A minibinder against Vibrio ribosomal protein L29

A lone tryptophan near the C terminus of the target, 50S ribosomal protein L29 from Vibrio, marks one end of the binding site. Beside it runs a helix whose leucines and valine are bordered by lysines and arginines. The binder is a 70-residue minibinder with three helices. All structures and binding effects here are computed estimates, untested by experiment.

Target: MAAYSLTQEQKIQGLEKLKQVKANLKESRLRTLLSDRAVLVEKGENSQSTIEQSKLKRQIKLIDLEASRLKQRWN

Starting binder: MEEIFRLLEEINEYEDRINSESMEEISEYFEAVEVLLEEVVNTDDPSEEEVALNIAAQLLRRILRILKEN

Computed backbone of the complex, before any changes:
Amino acid sequence: MAAYSLTQEQKIQGLEKLKQVKANLKESRLRTLLSDRAVLVEKGENSQSTIEQSKLKRQIKLIDLEASRLKQRWN
Amino acid sequence: MEEIFRLLEEINEYEDRINSESMEEISEYFEAVEVLLEEVVNTDDPSEEEVALNIAAQLLRRILRILKEN
Repeated sequence: MAAYSLTQEQKIQGLEKLKQVKANLKESRLRTLLSDRAVLVEKGENSQSTIEQSKLKRQIKLIDLEASRLKQRWN
Repeated sequence: MEEIFRLLEEINEYEDRINSESMEEISEYFEAVEVLLEEVVNTDDPSEEEVALNIAAQLLRRILRILKEN
């Protein structure tokens, strides 16, 4: 009976590992979003096209919305 | 439980593969796995533990498949 049972420590370690991996994925995605955002900002600063600038601003807004949603949902 | 740890370590190796399209689906699977592992923490019944861990492993394999396909 005991040979087939998990200890409470093993169960808690599994749950903590899950939370760690979830946090790592969240942080990895956030880093990518920030990097992508910085590229778009630089493109906007260097652009002379009003149409391109407007497109870039919309793309940046979508990144900010995704980052906000990720922070809210991936707690 | 050893399979759960192995799957989680493998998922962690693919952490840079998550994208905006898969994020919502993967989040739902993580939430379900968390509920299942909490149930495992809160029960003394080995049969309930085995069922919950098997479902959790299936969901973790689904997450891993999504990450590998990106």

Every mutation is in the binder, and each mutant is compared with its parent, the best design so far.

Mutant 1. Changing asparagine 12 to methionine and valine 40 to phenylalanine is predicted to leave the binder about as potent as the parent. In helix 1, Met12 still rests on target Val21 but trades a hydrogen bond to Asn24 for packing. In helix 2, the larger Phe40 keeps the contacts with target Lys11 and reaches Leu6. Added packing may offset lost polar contacts. The parent stays.

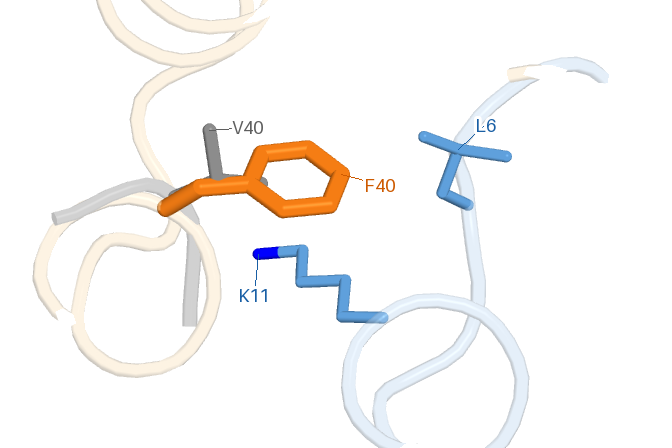
Valine 40 to phenylalanine beside target Leu6 and Lys11, with the old side chain gray, the new one orange and target residues blue. Here and below, any dashes link polar atoms that lie close in one sampled model; the description keeps to bonds found in a majority of the models.

Mutant 2. Status of leucine 8 to histidine with glutamate 31 to alanine: predicted affinity diminished versus the parent. His8 meets the same target residues from helix 1, Lys17, Leu18 and Val21, but brings a polar ring to a largely greasy patch. Ala31 cannot keep helix 2's salt bridge to target Arg73, and binder Glu34 loses its bridge to target Lys22. Either mutation could be responsible, and both are dropped.

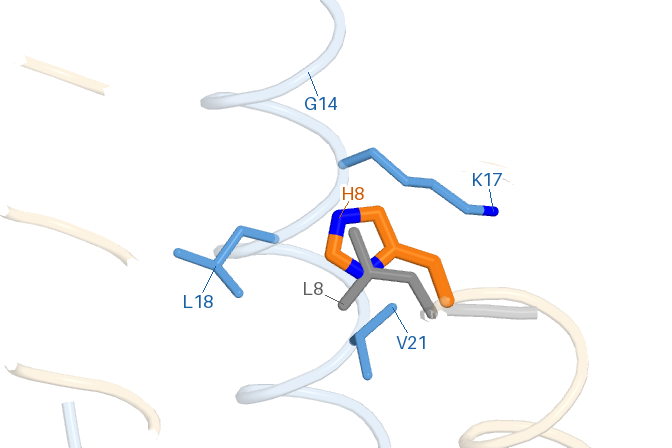
Leucine 8 to histidine among target Gly14, Lys17, Leu18 and Val21.

Mutant 3. Change: phenylalanine 30 to asparagine and leucine 37 to tyrosine. Predicted effect on the binder's hold: far looser. In the parent, these helix 2 residues together cover target Leu15, Leu18, Val21, Lys22, Leu25 and Trp74. The mutant cannot be placed reliably, so its contacts are unknown. Adding polar groups to this hydrophobic face plausibly disrupts it. Neither mutation is kept.

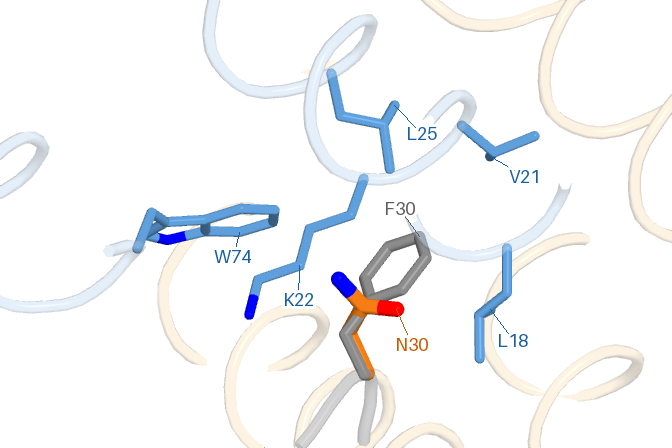
Phenylalanine 30 to asparagine with target Leu18, Val21, Lys22, Leu25 and Trp74.

Mutant 4. With methionine 1 to glutamate and valine 41 to glutamate, the modeled binder appears to bind less tightly. At the N terminus, Glu1 only grazes target Leu6, where methionine lay against it. In helix 2, Glu41 keeps the backbone hydrogen bond to target Gln8 but loses valine's packing against Lys11 and Ile12. Both exchange nonpolar contact for charge, a likely cost, and the parent stands.

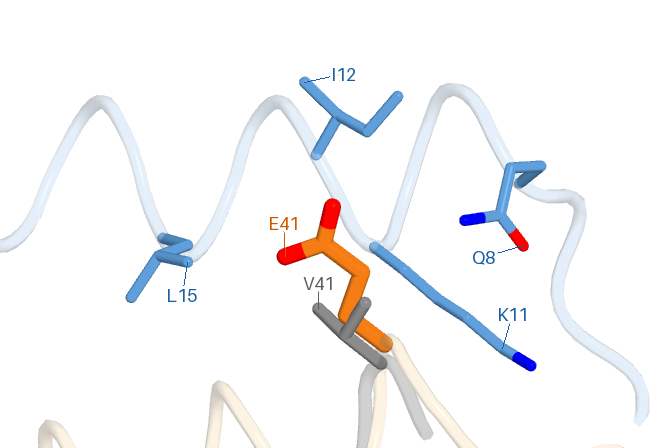
Valine 41 to glutamate near target Gln8, Lys11, Ile12 and Leu15.

Mutant 5. Mutating glutamate 38 to leucine and leucine 60 to valine may, by prediction, leave potency about equal to the parent's. Leu38 in helix 2 lies against target Leu15, as glutamate already did, so the greasier side chain seems to add little. Val60 in helix 3 gives up only a marginal contact with target Leu18. Neither is carried forward.

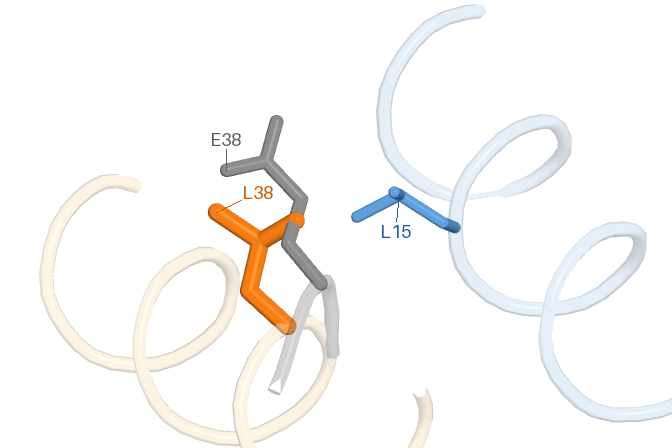
Glutamate 38 to leucine beside target Leu15.

Mutant 6. Status of phenylalanine 5 to tyrosine, aspartate 16 to asparagine, isoleucine 26 to valine and phenylalanine 30 to alanine: computed affinity roughly retained. Ala30 touches only Lys22 of the ring's five target partners, and Val26 loses target Trp74. Tyr5 gains a hydrogen bond to the backbone of target Gln10, while loop residue 16 still skims target Ser28. The contacts do not explain why so much lost packing is tolerated. The parent stays.

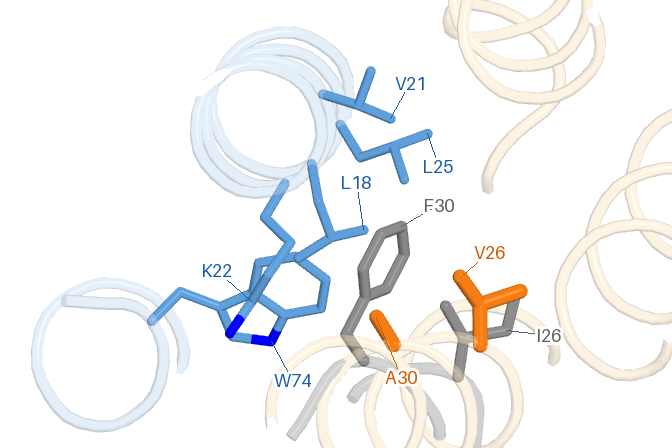
Phenylalanine 30 to alanine and isoleucine 26 to valine with target Leu18, Val21, Lys22, Leu25 and Trp74.

Mutant 7. Change: phenylalanine 5 to serine, glutamate 9 to glutamine, glutamate 24 to glutamine and isoleucine 26 to phenylalanine. Expected hold: about the same. Ser5 and Gln9 nearly let go of target Lys17, giving up packing and a salt bridge. Gln24 hydrogen-bonds to target Arg69 in place of another bridge, and Phe26 stays against target Trp74. New contacts with target Asn24 may compensate. None of the four is kept.

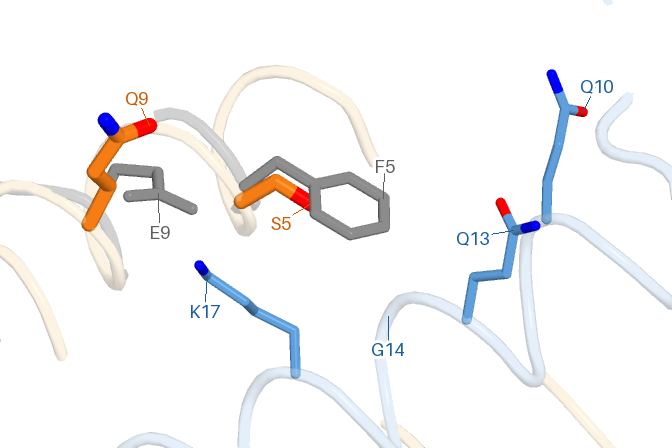
Phenylalanine 5 to serine and glutamate 9 to glutamine near target Gln10, Gln13, Gly14 and Lys17.

Mutant 8. With asparagine 12 to aspartate and valine 41 to leucine, the binder is predicted to bind about as tightly. Asp12, similar in shape to asparagine, preserves the hydrogen bond to target Asn24. Leu41 lies against target Gln8 and Lys11, though the backbone hydrogen bond and the Ile12 contact are gone. Both substitutions seem conservative enough to be tolerated, and the parent is unchanged.

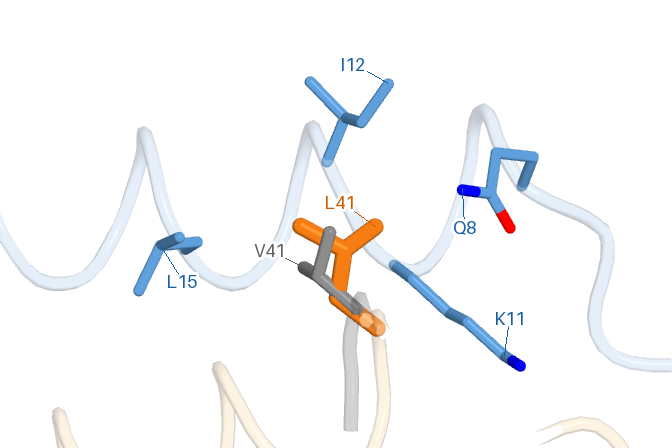
Valine 41 to leucine near target Gln8, Lys11, Ile12 and Leu15.

Mutant 9. Changing serine 27 to alanine and glutamate 31 to aspartate is expected to leave the binder about equally potent. Without a hydroxyl, Ala27 in helix 2 loses its hydrogen bonds to target Arg73 and Trp74 but nestles against both. The shorter Asp31 still pairs with target Arg73 and adds a salt bridge to Lys22. These exchanges appear to balance, and the parent stays.

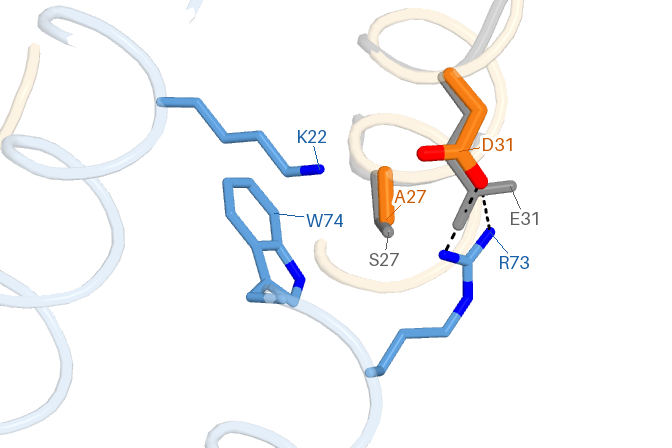
Serine 27 to alanine and glutamate 31 to aspartate beside target Lys22, Arg73 and Trp74.

Mutant 10. Status of glutamate 15 to arginine with glutamate 39 to glutamine: predicted affinity improved over the parent. In the loop after helix 1, Arg15 keeps the packing and backbone hydrogen bond at target Ser28 and lays its longer side chain across Asn24 and Leu25. Binder Asp16 also gains a hydrogen bond to Ser28. Position 39 has no lasting target contact either way, so the loop is the likelier source, though the two are not separated. This mutant becomes the parent.

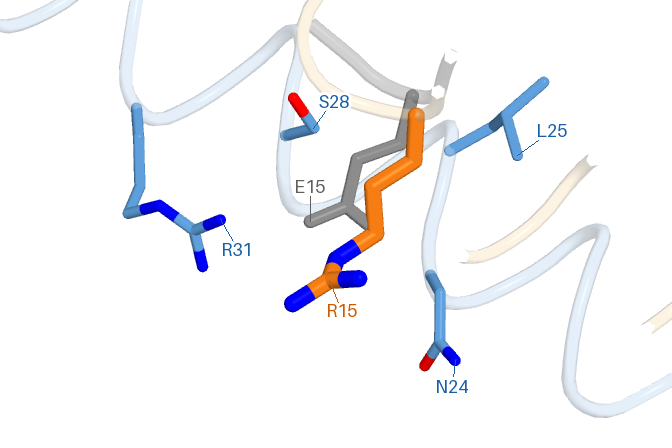
Glutamate 15 to arginine with target Asn24, Leu25, Ser28 and Arg31.

Mutant 11. Change: leucine 8 to alanine and asparagine 19 to serine. Modeled hold: neither clearly tighter nor looser. Ala8 retains target Lys17 but no longer reaches Leu18 or Val21, and loop residue 19 remains at the fringe of target Arg29. Leucine's bulk seems dispensable here, perhaps because binder Met23 and Val41 pick up target Leu25 and Leu15, respectively. Neither mutation is adopted.

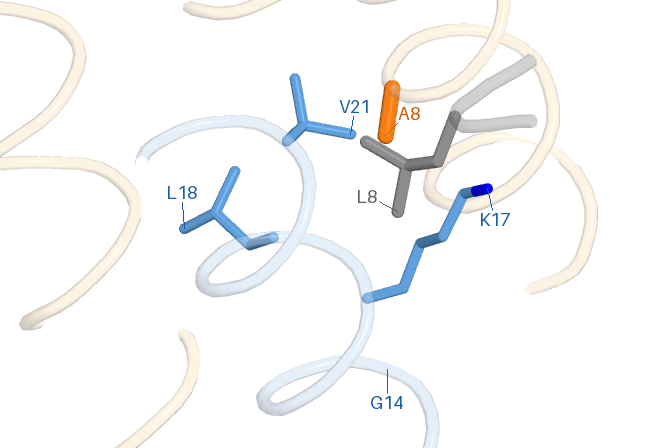
Leucine 8 to alanine among target Gly14, Lys17, Leu18 and Val21.

Mutant 12. With leucine 8 to isoleucine and arginine 15 to tryptophan, the binder appears in the model to bind less tightly. Ile8 keeps leucine's partners. Trp15 holds target Ser28 but loses Asn24 and Leu25, and binder Asp16 loses its hydrogen bond. A rigid ring may follow this surface less well than flexible arginine, although isoleucine's branching could also matter. The parent stands.

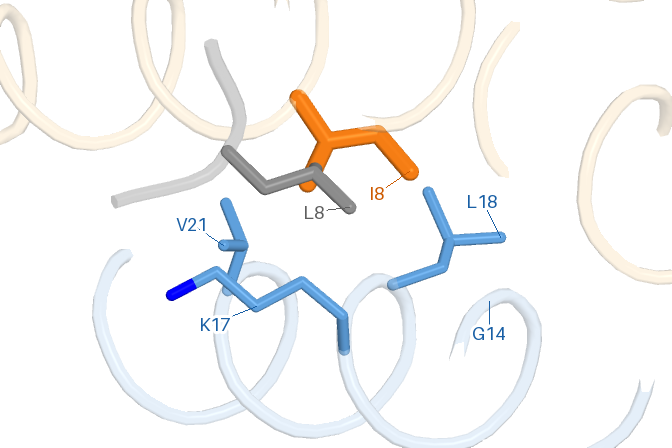
Leucine 8 to isoleucine among target Gly14, Lys17, Leu18 and Val21.

Mutant 13. Mutating serine 20 to arginine and serine 27 to alanine is predicted to render the binder more potent. At the start of helix 2, Arg20 trades serine's hydrogen bond to target Arg29 for packing against the oppositely charged Glu66. Ala27 adds target Arg73 to its Trp74 contact. Alanine brought no net gain in mutant 9, which hints at arginine or the combination, but the backgrounds differ. Both pass into the new parent.

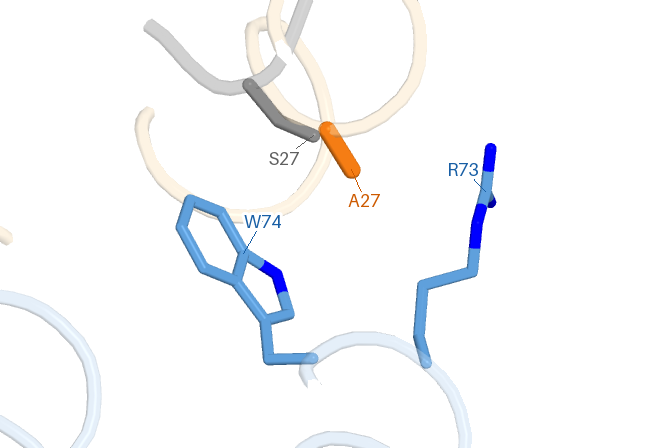
Serine 27 to alanine beside target Arg73 and Trp74.

Mutant 14. Status of aspartate 16 to glycine with glutamate 69 to asparagine: computed affinity diminished. Gly16 loses the hydrogen bond to target Ser28, and binder Arg15 loses its own along with its packing against target Asn24 and Leu25. A new salt bridge from binder Arg17 to target Asp36 does not make up for this. Position 69 in helix 3 stays off the target, so a loop loosened by glycine is the likelier cause. Both are dropped.

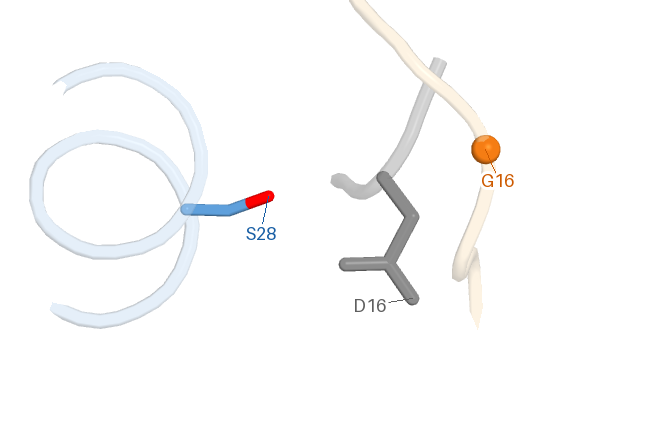
Aspartate 16 to glycine beside target Ser28.

Mutant 15. Change: phenylalanine 5 to methionine, isoleucine 18 to threonine, asparagine 19 to threonine and glutamate 31 to aspartate. Predicted hold: tighter. Met5 keeps target Lys17 but leaves Gln13 and Gly14. In the loop, Thr18 retains the backbone hydrogen bond to target Arg29 and releases Leu25, which binder Ile11 now contacts. Thr19 remains peripheral, and Asp31 preserves the bridge to target Arg73. The contacts offer no clear reason for the gain. All four are carried forward.

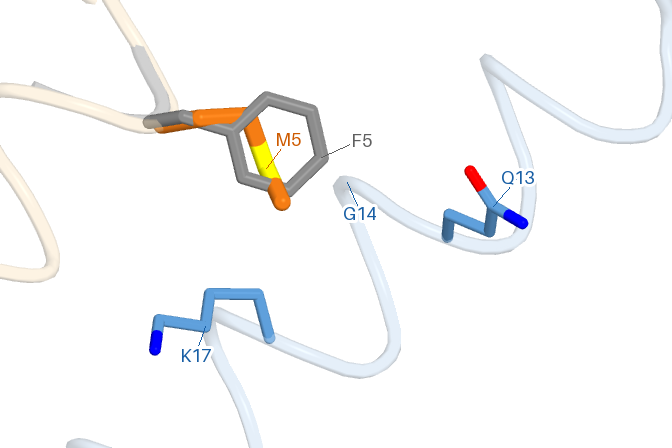
Phenylalanine 5 to methionine near target Gln13, Gly14 and Lys17.

Mutant 16. With leucine 8 to phenylalanine, threonine 18 to aspartate, methionine 23 to phenylalanine and valine 40 to tryptophan, the binder is predicted to bind far less tightly. Phe8 keeps leucine's partners, Asp18 swaps a backbone hydrogen bond for a salt bridge to target Arg29, Phe23 trades target Leu25 for Leu70, and Trp40 adds target Leu6. Binder Asn12, Arg20 and Ile26 lose their packing against target Val21, Glu66 and Trp74, respectively. Three new rings may crowd the interface, but no single mutation can be blamed. The parent stays.

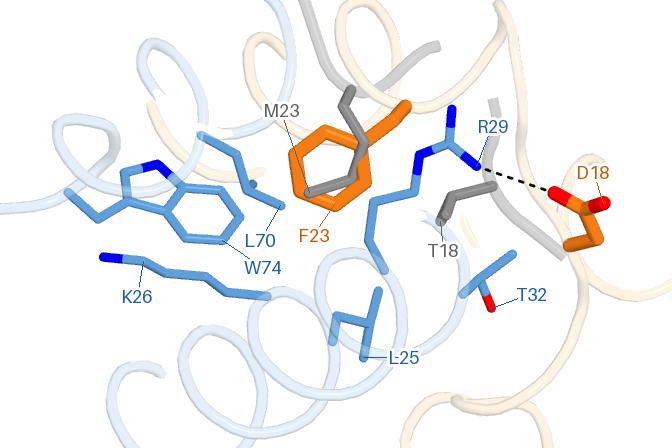
Methionine 23 to phenylalanine and threonine 18 to aspartate near target Leu25, Arg29, Leu70 and Trp74.

The best design overall is mutant 15, predicted to bind far better than the start, with a confidently modeled interface. It carries Met5, Arg15, Thr18, Thr19, Arg20, Ala27, Asp31 and Gln39, gathered from mutants 10, 13 and 15.

Final binder: MEEIMRLLEEINEYRDRTTRESMEEIAEYFDAVEVLLEQVVNTDDPSEEEVALNIAAQLLRRILRILKEN

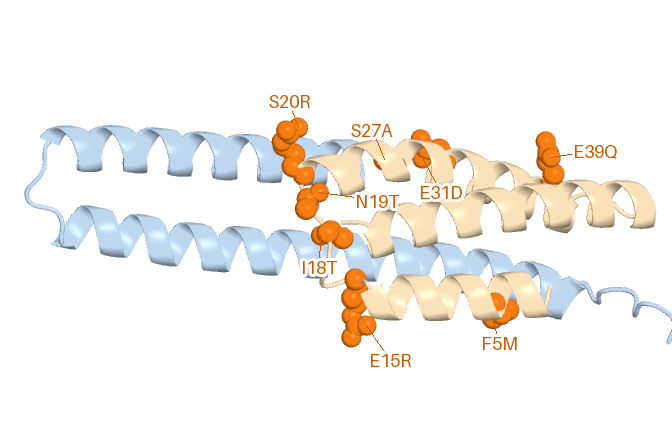
The final complex, with the target pale blue, the binder pale orange and side chains that differ from the start as orange spheres.

Against this target, the predictions favor a nonpolar face of moderate bulk. Binder Leu8, Ile11, Phe30, Val33, Leu37 and Val41 cover the target strip of Leu15, Leu18, Val21 and Leu25, while binder Met23, Ile26, Ala27 and Phe30 surround target Trp74. Acidic residues line the edges, with binder Glu9, Asp31, Glu34 and Glu49 pairing with target Lys17, Arg73, Lys22 and Lys11, though not every bridge is essential. In and just after the first interhelical loop, the favored designs have a long, flexible arginine at 15, a hydrogen-bonding aspartate at 16 for target Ser28, and arginine at 20 facing target Glu66.

The predictions tolerate alanine at binder position 8 or 30, but disfavor mutants with polar groups at 8 or at 30 and 37, glutamates at 1 and 41, tryptophan at 15, glycine at 16, or several added aromatic rings at once. Each of these comes alongside other mutations, so the cautions apply most firmly to the combinations tried.